# Fitting a nanobody to a YafQ family toxin

A surface rich in exposed backbone poses a chemical problem: its polar groups need partners when water is displaced, while the nonpolar side chains between them need a close fit. The site studied here, on a type II toxin-antitoxin YafQ family toxin from Pseudomonas aeruginosa, combined glycine-containing loops, short strands and helices bearing phenylalanines. All structures and effects below were computed from a model and remain plausible but untested predictions.

Target sequence: MNREAVLHEQFKRELHNEKQAGRDLTKLKQAMQILSQGGVLPFEYCDGPLVSGQGSHTCVVGIGLHLIYKVDVEMGWVVFARLGSSSIFE

Starting nanobody: QVQLQESGGGLVQPGGSLRLSCAASGFVSRILFMRWYRQAPGEEREFVAFILRKKGITNYADSVKGRFTISRDNGKNTLYLQMNSLKPEDTAVYFCVAIDKEGQPSWGQGTQVTVSS

Modelled complex:
Amino acid sequence: MNREAVLHEQFKRELHNEKQAGRDLTKLKQAMQILSQGGVLPFEYCDGPLVSGQGSHTCVVGIGLHLIYKVDVEMGWVVFARLGSSSIFE
Amino acid sequence: QVQLQESGGGLVQPGGSLRLSCAASGFVSRILFMRWYRQAPGEEREFVAFILRKKGITNYADSVKGRFTISRDNGKNTLYLQMNSLKPEDTAVYFCVAIDKEGQPSWGQGTQVTVSS
């Protein structure tokens, strides 16, 4: 069951910054593909809920690289919200 | 580089309580998250509870909300899971994981919880 991928403006800026830094984004691309296909991330992504009852998740998509995403079940979306170092949790 | 040791599992009657401990050692200052997961026989690992070390934010799976409480002791690197009102469905091996700022996970060996009359 596919989900529509929605990129939050902050995620777009953060992704651009990571691309400019030459970051290896292979694991991120794989994660986004799995989530957009309606899948659940493999265990090695260390995926888990971030905010109770809101569908927000955090996972690891590279060395020192964290993704925050949200599944909106009502709309059938996966929203990519944040990308970056552990500082995105501060 | 972070080592985790779970303890406190055992056999308990439905409606009973257990407190699990997860002692962290090694380079514990780098820990970003700590979580509890569980795995019943023939099933995938299931998220149970989460704590964000820096902000103290907690989160729980819907199936355990109101019954389980995650906490940590002051000054020690020990994570606790207080499990109240236990049900047969809570029977599983419970795993602790610490995820550092680089995203590297360190897993404990697990502790068995069995809820049976």

Numbering runs sequentially along each chain, without an antibody numbering scheme. Every swap was made in the binder, on the best design so far.

## The binder's loops across the site

The first design carried K101R+P105I, both in CDR3. K101 had hydrogen-bonded through its backbone to target H66 and rested on target S86, while P105 lay against target C46. Predicted affinity decreased. No reliable binding pose emerged, leaving the cause open, although removing proline may have loosened the loop.

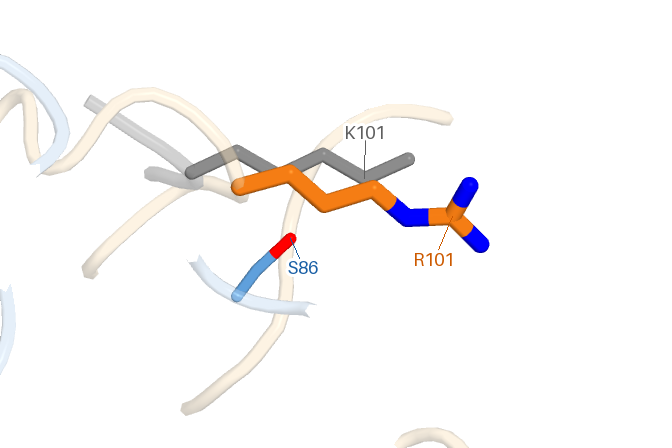
K101R beside target S86, with the old side chain in gray, the new one in orange and the target in blue. Each close-up shows one of several predicted models, with close polar atoms joined by dashes; the text follows the consensus of the predictions, so the two can differ.

F50L+I99V shortened two nonpolar side chains: F50 in CDR2, which touched target L50, and I99 in CDR3, which touched target C46. The pair was computed to be unfavorable. The model could not place this binder with confidence; the smaller residues may have covered less of the target's nonpolar surface.

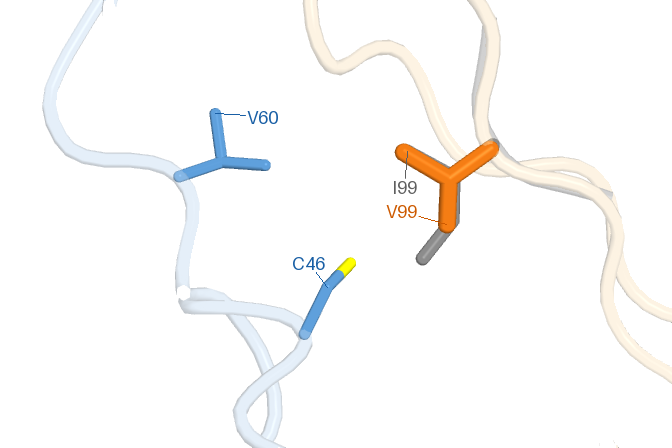
I99V with target C46 and V60.

Next came L32S+F33Y+L52R. In CDR1, L32 had leaned on target S86 and F89, and F33 on target T58 and F89; L52 in CDR2 only grazed F89. This design was expected to be a much weaker binder and had no dependable pose. All three swaps added polarity around the target's F89 ring, which plausibly preferred nonpolar neighbors.

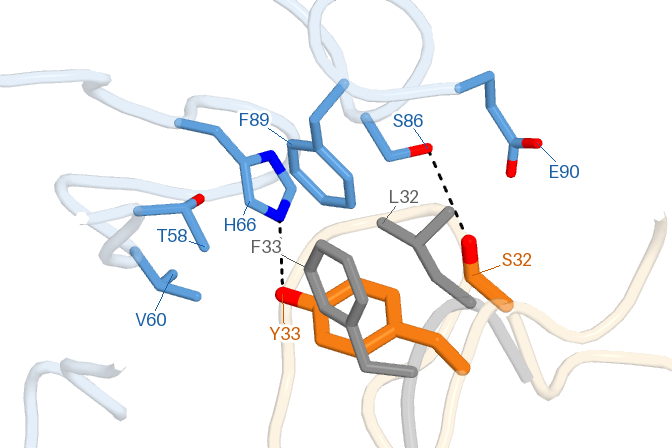
L32S+F33Y near target T58, S86 and F89.

## The CDR3 tip and the target's G64 loop

F50Y+E102W+P105V altered the residues touching target L50, I63 and C46, respectively. E102 had also formed a backbone-to-backbone hydrogen bond with target G64. Predicted affinity decreased sharply. With the pose uncertain, the effects of an added hydroxyl, a bulky indole and a lost proline could not be separated.

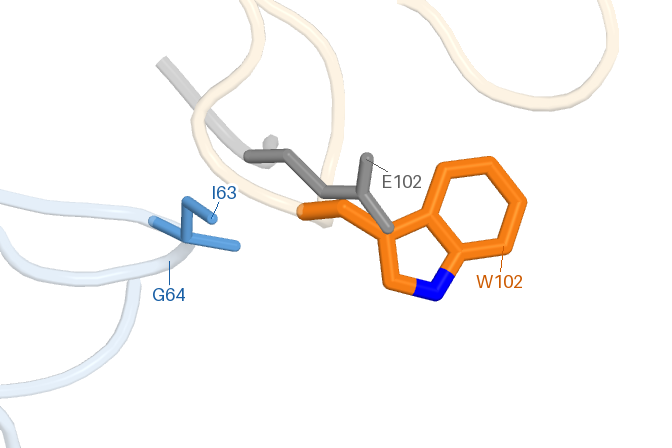
E102W beside target I63 and G64.

The tryptophan appeared again in L52V+K101Q+E102W. L52 had brushed target F89, while K101 and E102 had made backbone hydrogen bonds to target H66 and G64. The combination was computed to be unfavorable, and no trustworthy complex was obtained. Backbone bonds can survive a swap in principle, but new side chains may have shifted the loop that presented them.

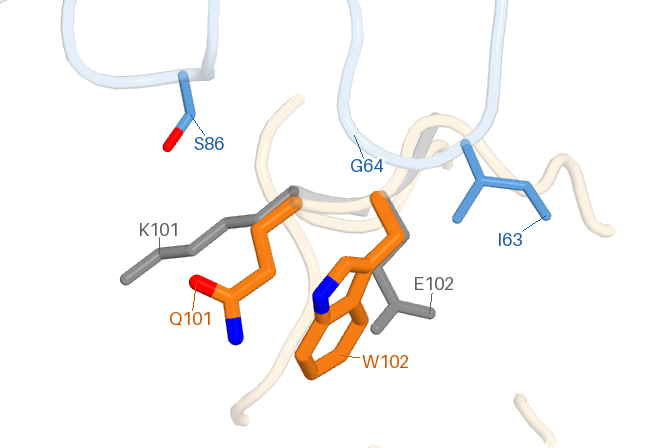
E102W+K101Q with target I63, G64 and S86.

L52F+E102T put a ring where leucine had skimmed target F89, and a short, branched residue where glutamate had met target I63 and G64. A far weaker binder was expected. Again there was no firm pose to explain why, though the loss at least showed that combinations altering E102 could fare badly without a bulky residue there.

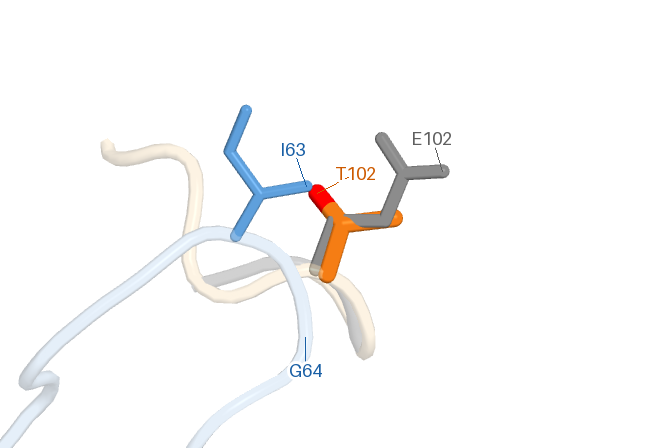
E102T next to target I63 and G64.

In F50W+D100G+G103Y, the ring on target L50 grew and two CDR3 residues changed. D100 had lightly touched target H66, and G103 had hovered near target V60, G64 and H66. Predicted affinity decreased steeply, with no convincing pose. Tryptophan or tyrosine may have exceeded the available space, and the new glycine could have made the loop more flexible.

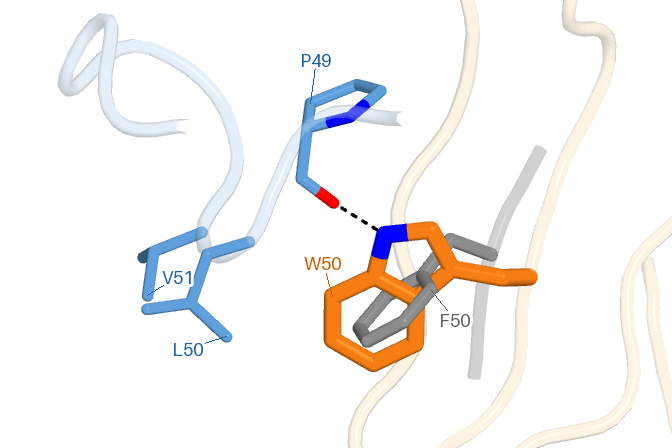
F50W with target P49, L50 and V51.

F33Y+D100T+G103A revisited the ring lying on target T58 and F89, along with the same two CDR3 positions that had made only faint contact around target H66. This design was computed to be strongly favorable and became the best design so far. A103 now nestled against target V60, G64, L65 and H66, while Y33 kept the old ring's partners and T100 remained peripheral. Binder R35 also gained hydrogen bonds to the backbone of target G48 and T58. Alanine's methyl group probably filled a gap too small for tyrosine, although no swap was tested alone. All three were carried forward.

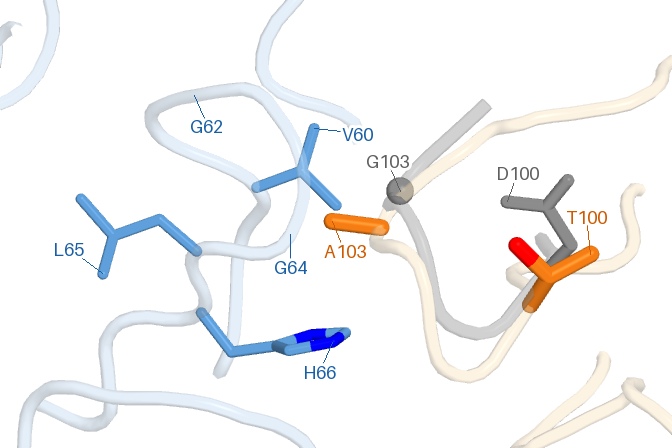
G103A+D100T with target V60, G62, G64, L65 and H66.

## CDR1 and the target's C46 loop

The following design was L32M+T58F+I99Q. L32 had contacted target S86 and F89, the binder's T58 in CDR2 had just reached target S52, and I99 had covered target C46. Predicted affinity decreased greatly, and the pose became unreliable. One possible cost was placing glutamine's polar amide against a largely nonpolar patch.

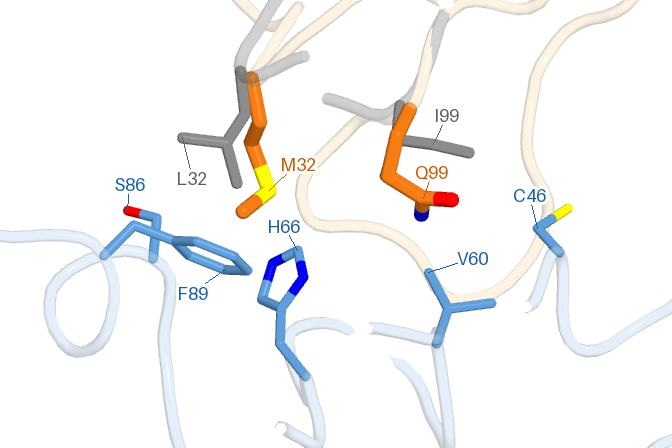
L32M+I99Q laid onto the earlier design's pose, with target C46, V60, S86 and F89.

R35M+I99V+K101Y changed the CDR1 arginine that hydrogen-bonded to the backbone of target C46, G48 and T58, the isoleucine on target C46, and the lysine by target H66 and S86. The result was expected to be a stronger binder, so all three swaps entered the best design so far. M35 lay against target C46, V99 reached both C46 and V60, and Y101 preserved lysine's contacts. Binder Y33 left target F89 and gained a hydrogen bond to the C46 backbone, while binder L32 lost target S86. Methionine may have avoided the cost of burying a charge, with tyrosine taking over part of arginine's bonding. I99V had earlier lost alongside F50L, so its own contribution remained unclear.

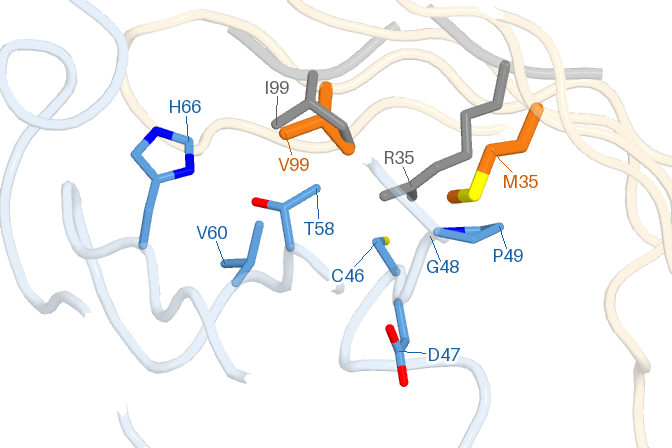
R35M+I99V with target C46, D47, G48, T58 and V60.

Three contact residues changed in L32Y+Y33I+A103P. L32 had rested on target F89, Y33 had bonded to target C46 and touched target T58, and A103 had fitted against the target's V60, G64, L65 and H66, with a backbone hydrogen bond to H66. The set was computed to be highly unfavorable and gave no credible pose. Isoleucine lacks tyrosine's hydroxyl, and proline lacks a backbone NH and restricts the chain, so either could have disrupted the bonding.

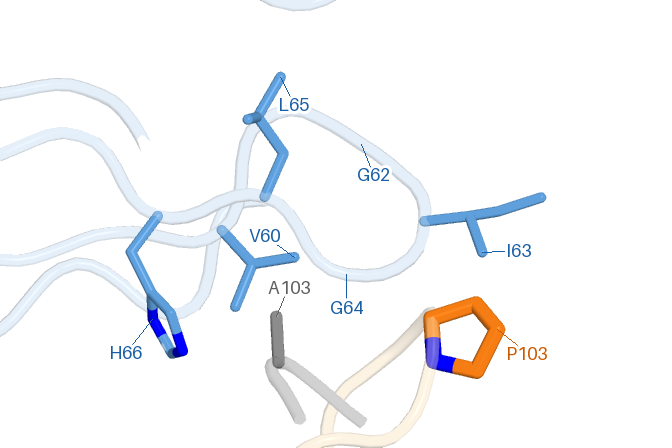
A103P laid onto the earlier design's pose, with target V60, G64, L65 and H66.

L32I+M35N+E102V replaced the leucine on target F89, the methionine on target C46, and a glutamate that by then only skirted target G64 and H66. Predicted affinity decreased by a wide margin. I32 touched target H66 as well as F89, but N35 hardly reached the C46 loop and V102 made little contact. CDR3 also rearranged: Y101's backbone bond to target H66 gave way to one from T100, and A103 lost target V60 and G64. The shorter, polar asparagine probably left a gap, and the altered loop may have compounded it.

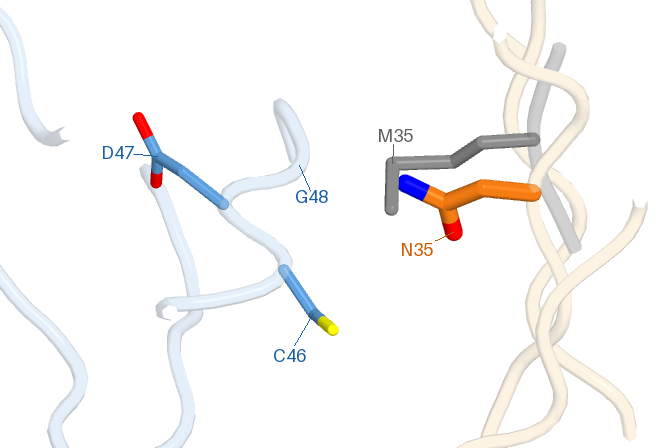
M35N beside target C46, D47 and G48.

Y33F+F50L+Y101R involved three aromatic residues. Y33 had bonded to target C46, F50 had spread across target G48, P49, L50 and T58, and Y101 had met target H66 and S86. A weaker binder was expected. F33 stayed on target T58 but lost the hydrogen bond, and leucine at binder position 50 retained only target G48. R101 added a hydrogen bond to target S86 and a salt bridge to target E90. These polar gains, probably exposed to water, apparently did not repay the losses nearer the center.

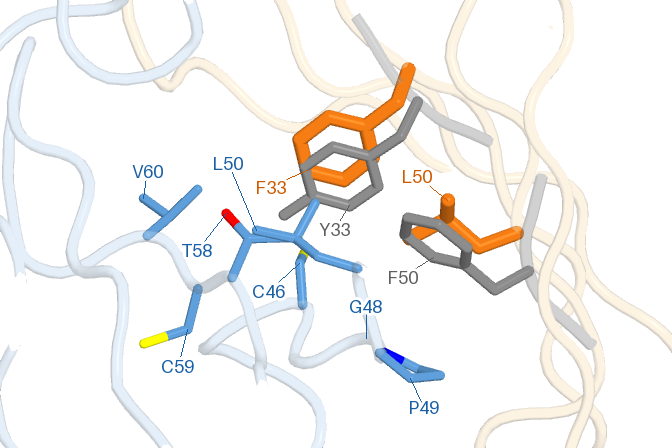
F50L+Y33F with target C46, G48, P49, L50 and T58.

## CDR2 and the rim of the interface

R53L+T58I changed two CDR2 residues, neither of which had any lasting contact with the target. Predicted affinity increased, and both swaps were kept in the best design so far. The new side chains did not engage the target either, but binder K55 gained a hydrogen bond to the backbone of target F89, and binder K65 bonded to target S52. Direct contacts did not explain the gain; a subtle change in CDR2's shape was one possibility.

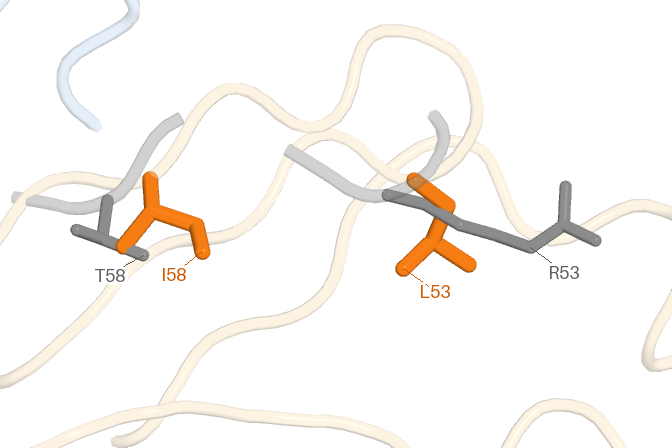
T58I+R53L in the binder, with no target residue close enough to be drawn.

L32Q+T100A+Y101R acted on the residues lying on target F89, grazing target H66, and meeting target H66 and S86, respectively. It was computed to be unfavorable. Q32 traded F89 for S86, A100 had no consistent contact, and R101 scarcely touched S86, with neither the backbone bond nor the salt bridge seen earlier. Binder Y33 and L52 picked up target F89, but E102 lost its backbone bond to target G64 and A103 lost target V60. CDR3 had probably become less well seated.

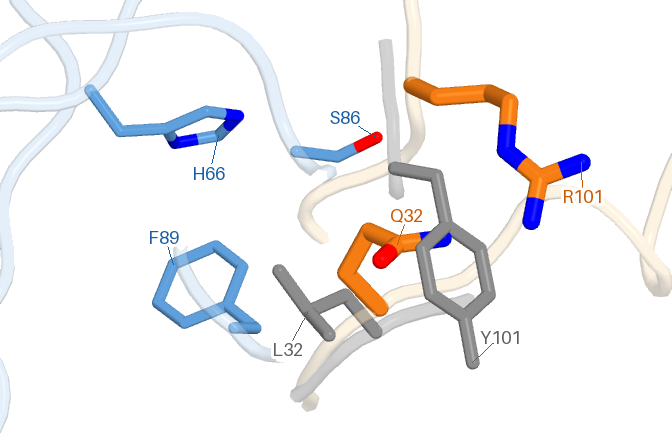
L32Q+Y101R near target H66, S86 and F89.

With L32F+Y101M+P105N, the swaps fell on the leucine against target F89, the tyrosine by target H66 and S86, and the proline on target C46. Predicted affinity decreased. Yet F32 touched target H66, S86 and F89, and M101 and N105 kept their predecessors' partners. The contacts offered no explanation, though losing proline's rigidity might have carried a cost.

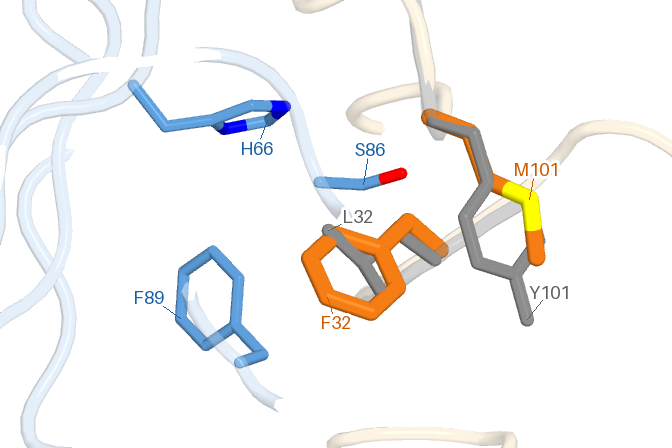
L32F+Y101M with target H66, S86 and F89.

F50L+L52H+Y101N replaced the ring spanning target G48, P49, L50 and T58, a leucine just touching target L50, and the tyrosine at target H66 and S86. This design was expected to be a considerably weaker binder. Leucine at binder position 50 again held only target G48, and H52 made marginal contact. N101 bonded to the backbone of target G64 and S86 instead of H66, while binder E102 lost its bond to G64 and binder K65 its bond to target S52. Reduced packing and a shifted CDR3 likely outweighed the new contacts.

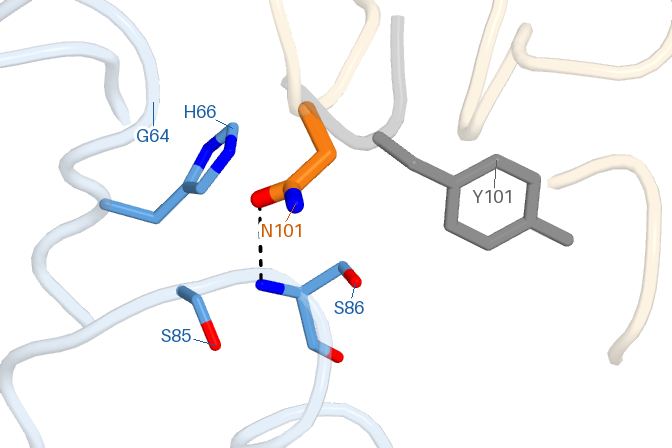
Y101N with target G64, H66, S85 and S86.

Y33F+F50V+I57F altered the tyrosine bonded to target C46, the broad ring over the target's G48 to L50 stretch, and a CDR2 isoleucine at the edge of target L50. The combination was computed to be unfavorable. F57 gained target L50, V51 and S52, but F33 and V50 touched only target L50, and binder N59 lost its hydrogen bond to that residue's backbone. Extra packing at the rim seemingly could not replace the central ring and hydroxyl.

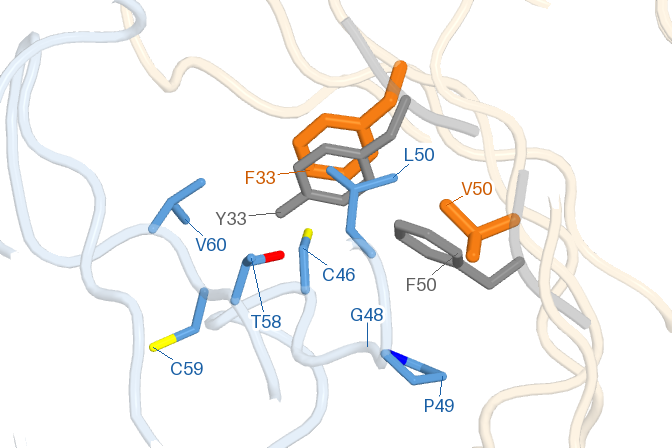
F50V+Y33F with target C46, G48, P49, L50 and T58.

## The assembled interface

The best design overall was the one completed by R53L+T58I. It carried F33Y+R35M+R53L+T58I+I99V+D100T+K101Y+G103A, had a confidently modelled interface, and was expected to be a much stronger binder than the start.

Final nanobody: QVQLQESGGGLVQPGGSLRLSCAASGFVSRILYMMWYRQAPGEEREFVAFILLKKGIINYADSVKGRFTISRDNGKNTLYLQMNSLKPEDTAVYFCVAVTYEAQPSWGQGTQVTVSS

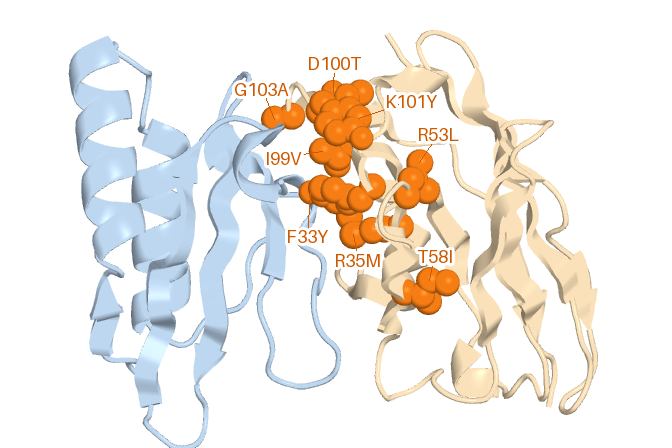
The whole final complex, with the target in pale blue, the binder in pale orange and side chains that differ from the start as orange spheres.

Because swaps always came in groups, the preferences at single positions were inferences. Around target C46, the predictions favored nonpolar packing from binder M35, V99 and P105, with the hydroxyl of Y33 reaching the target backbone. They favored phenylalanine at binder position 50 over the target's G48 to L50 stretch, leucine at 32 against target F89, and a small alanine at 103 by target V60 and H66. Binder Y101 and E102 supplied backbone bonds to target H66 and G64. The unchanged binder residues Y37, R45 and W107 covered target F43, while F47 and N59 held target P49 and its neighbors.

The predictions argued against resizing F50, removing the Y33 hydroxyl, placing short polar residues on target C46, putting tyrosine or proline at binder position 103, and replacing L32, E102 or P105. Overall, they favored a snug nonpolar center with well-placed bonds to the target's backbone over extra contacts at the rim.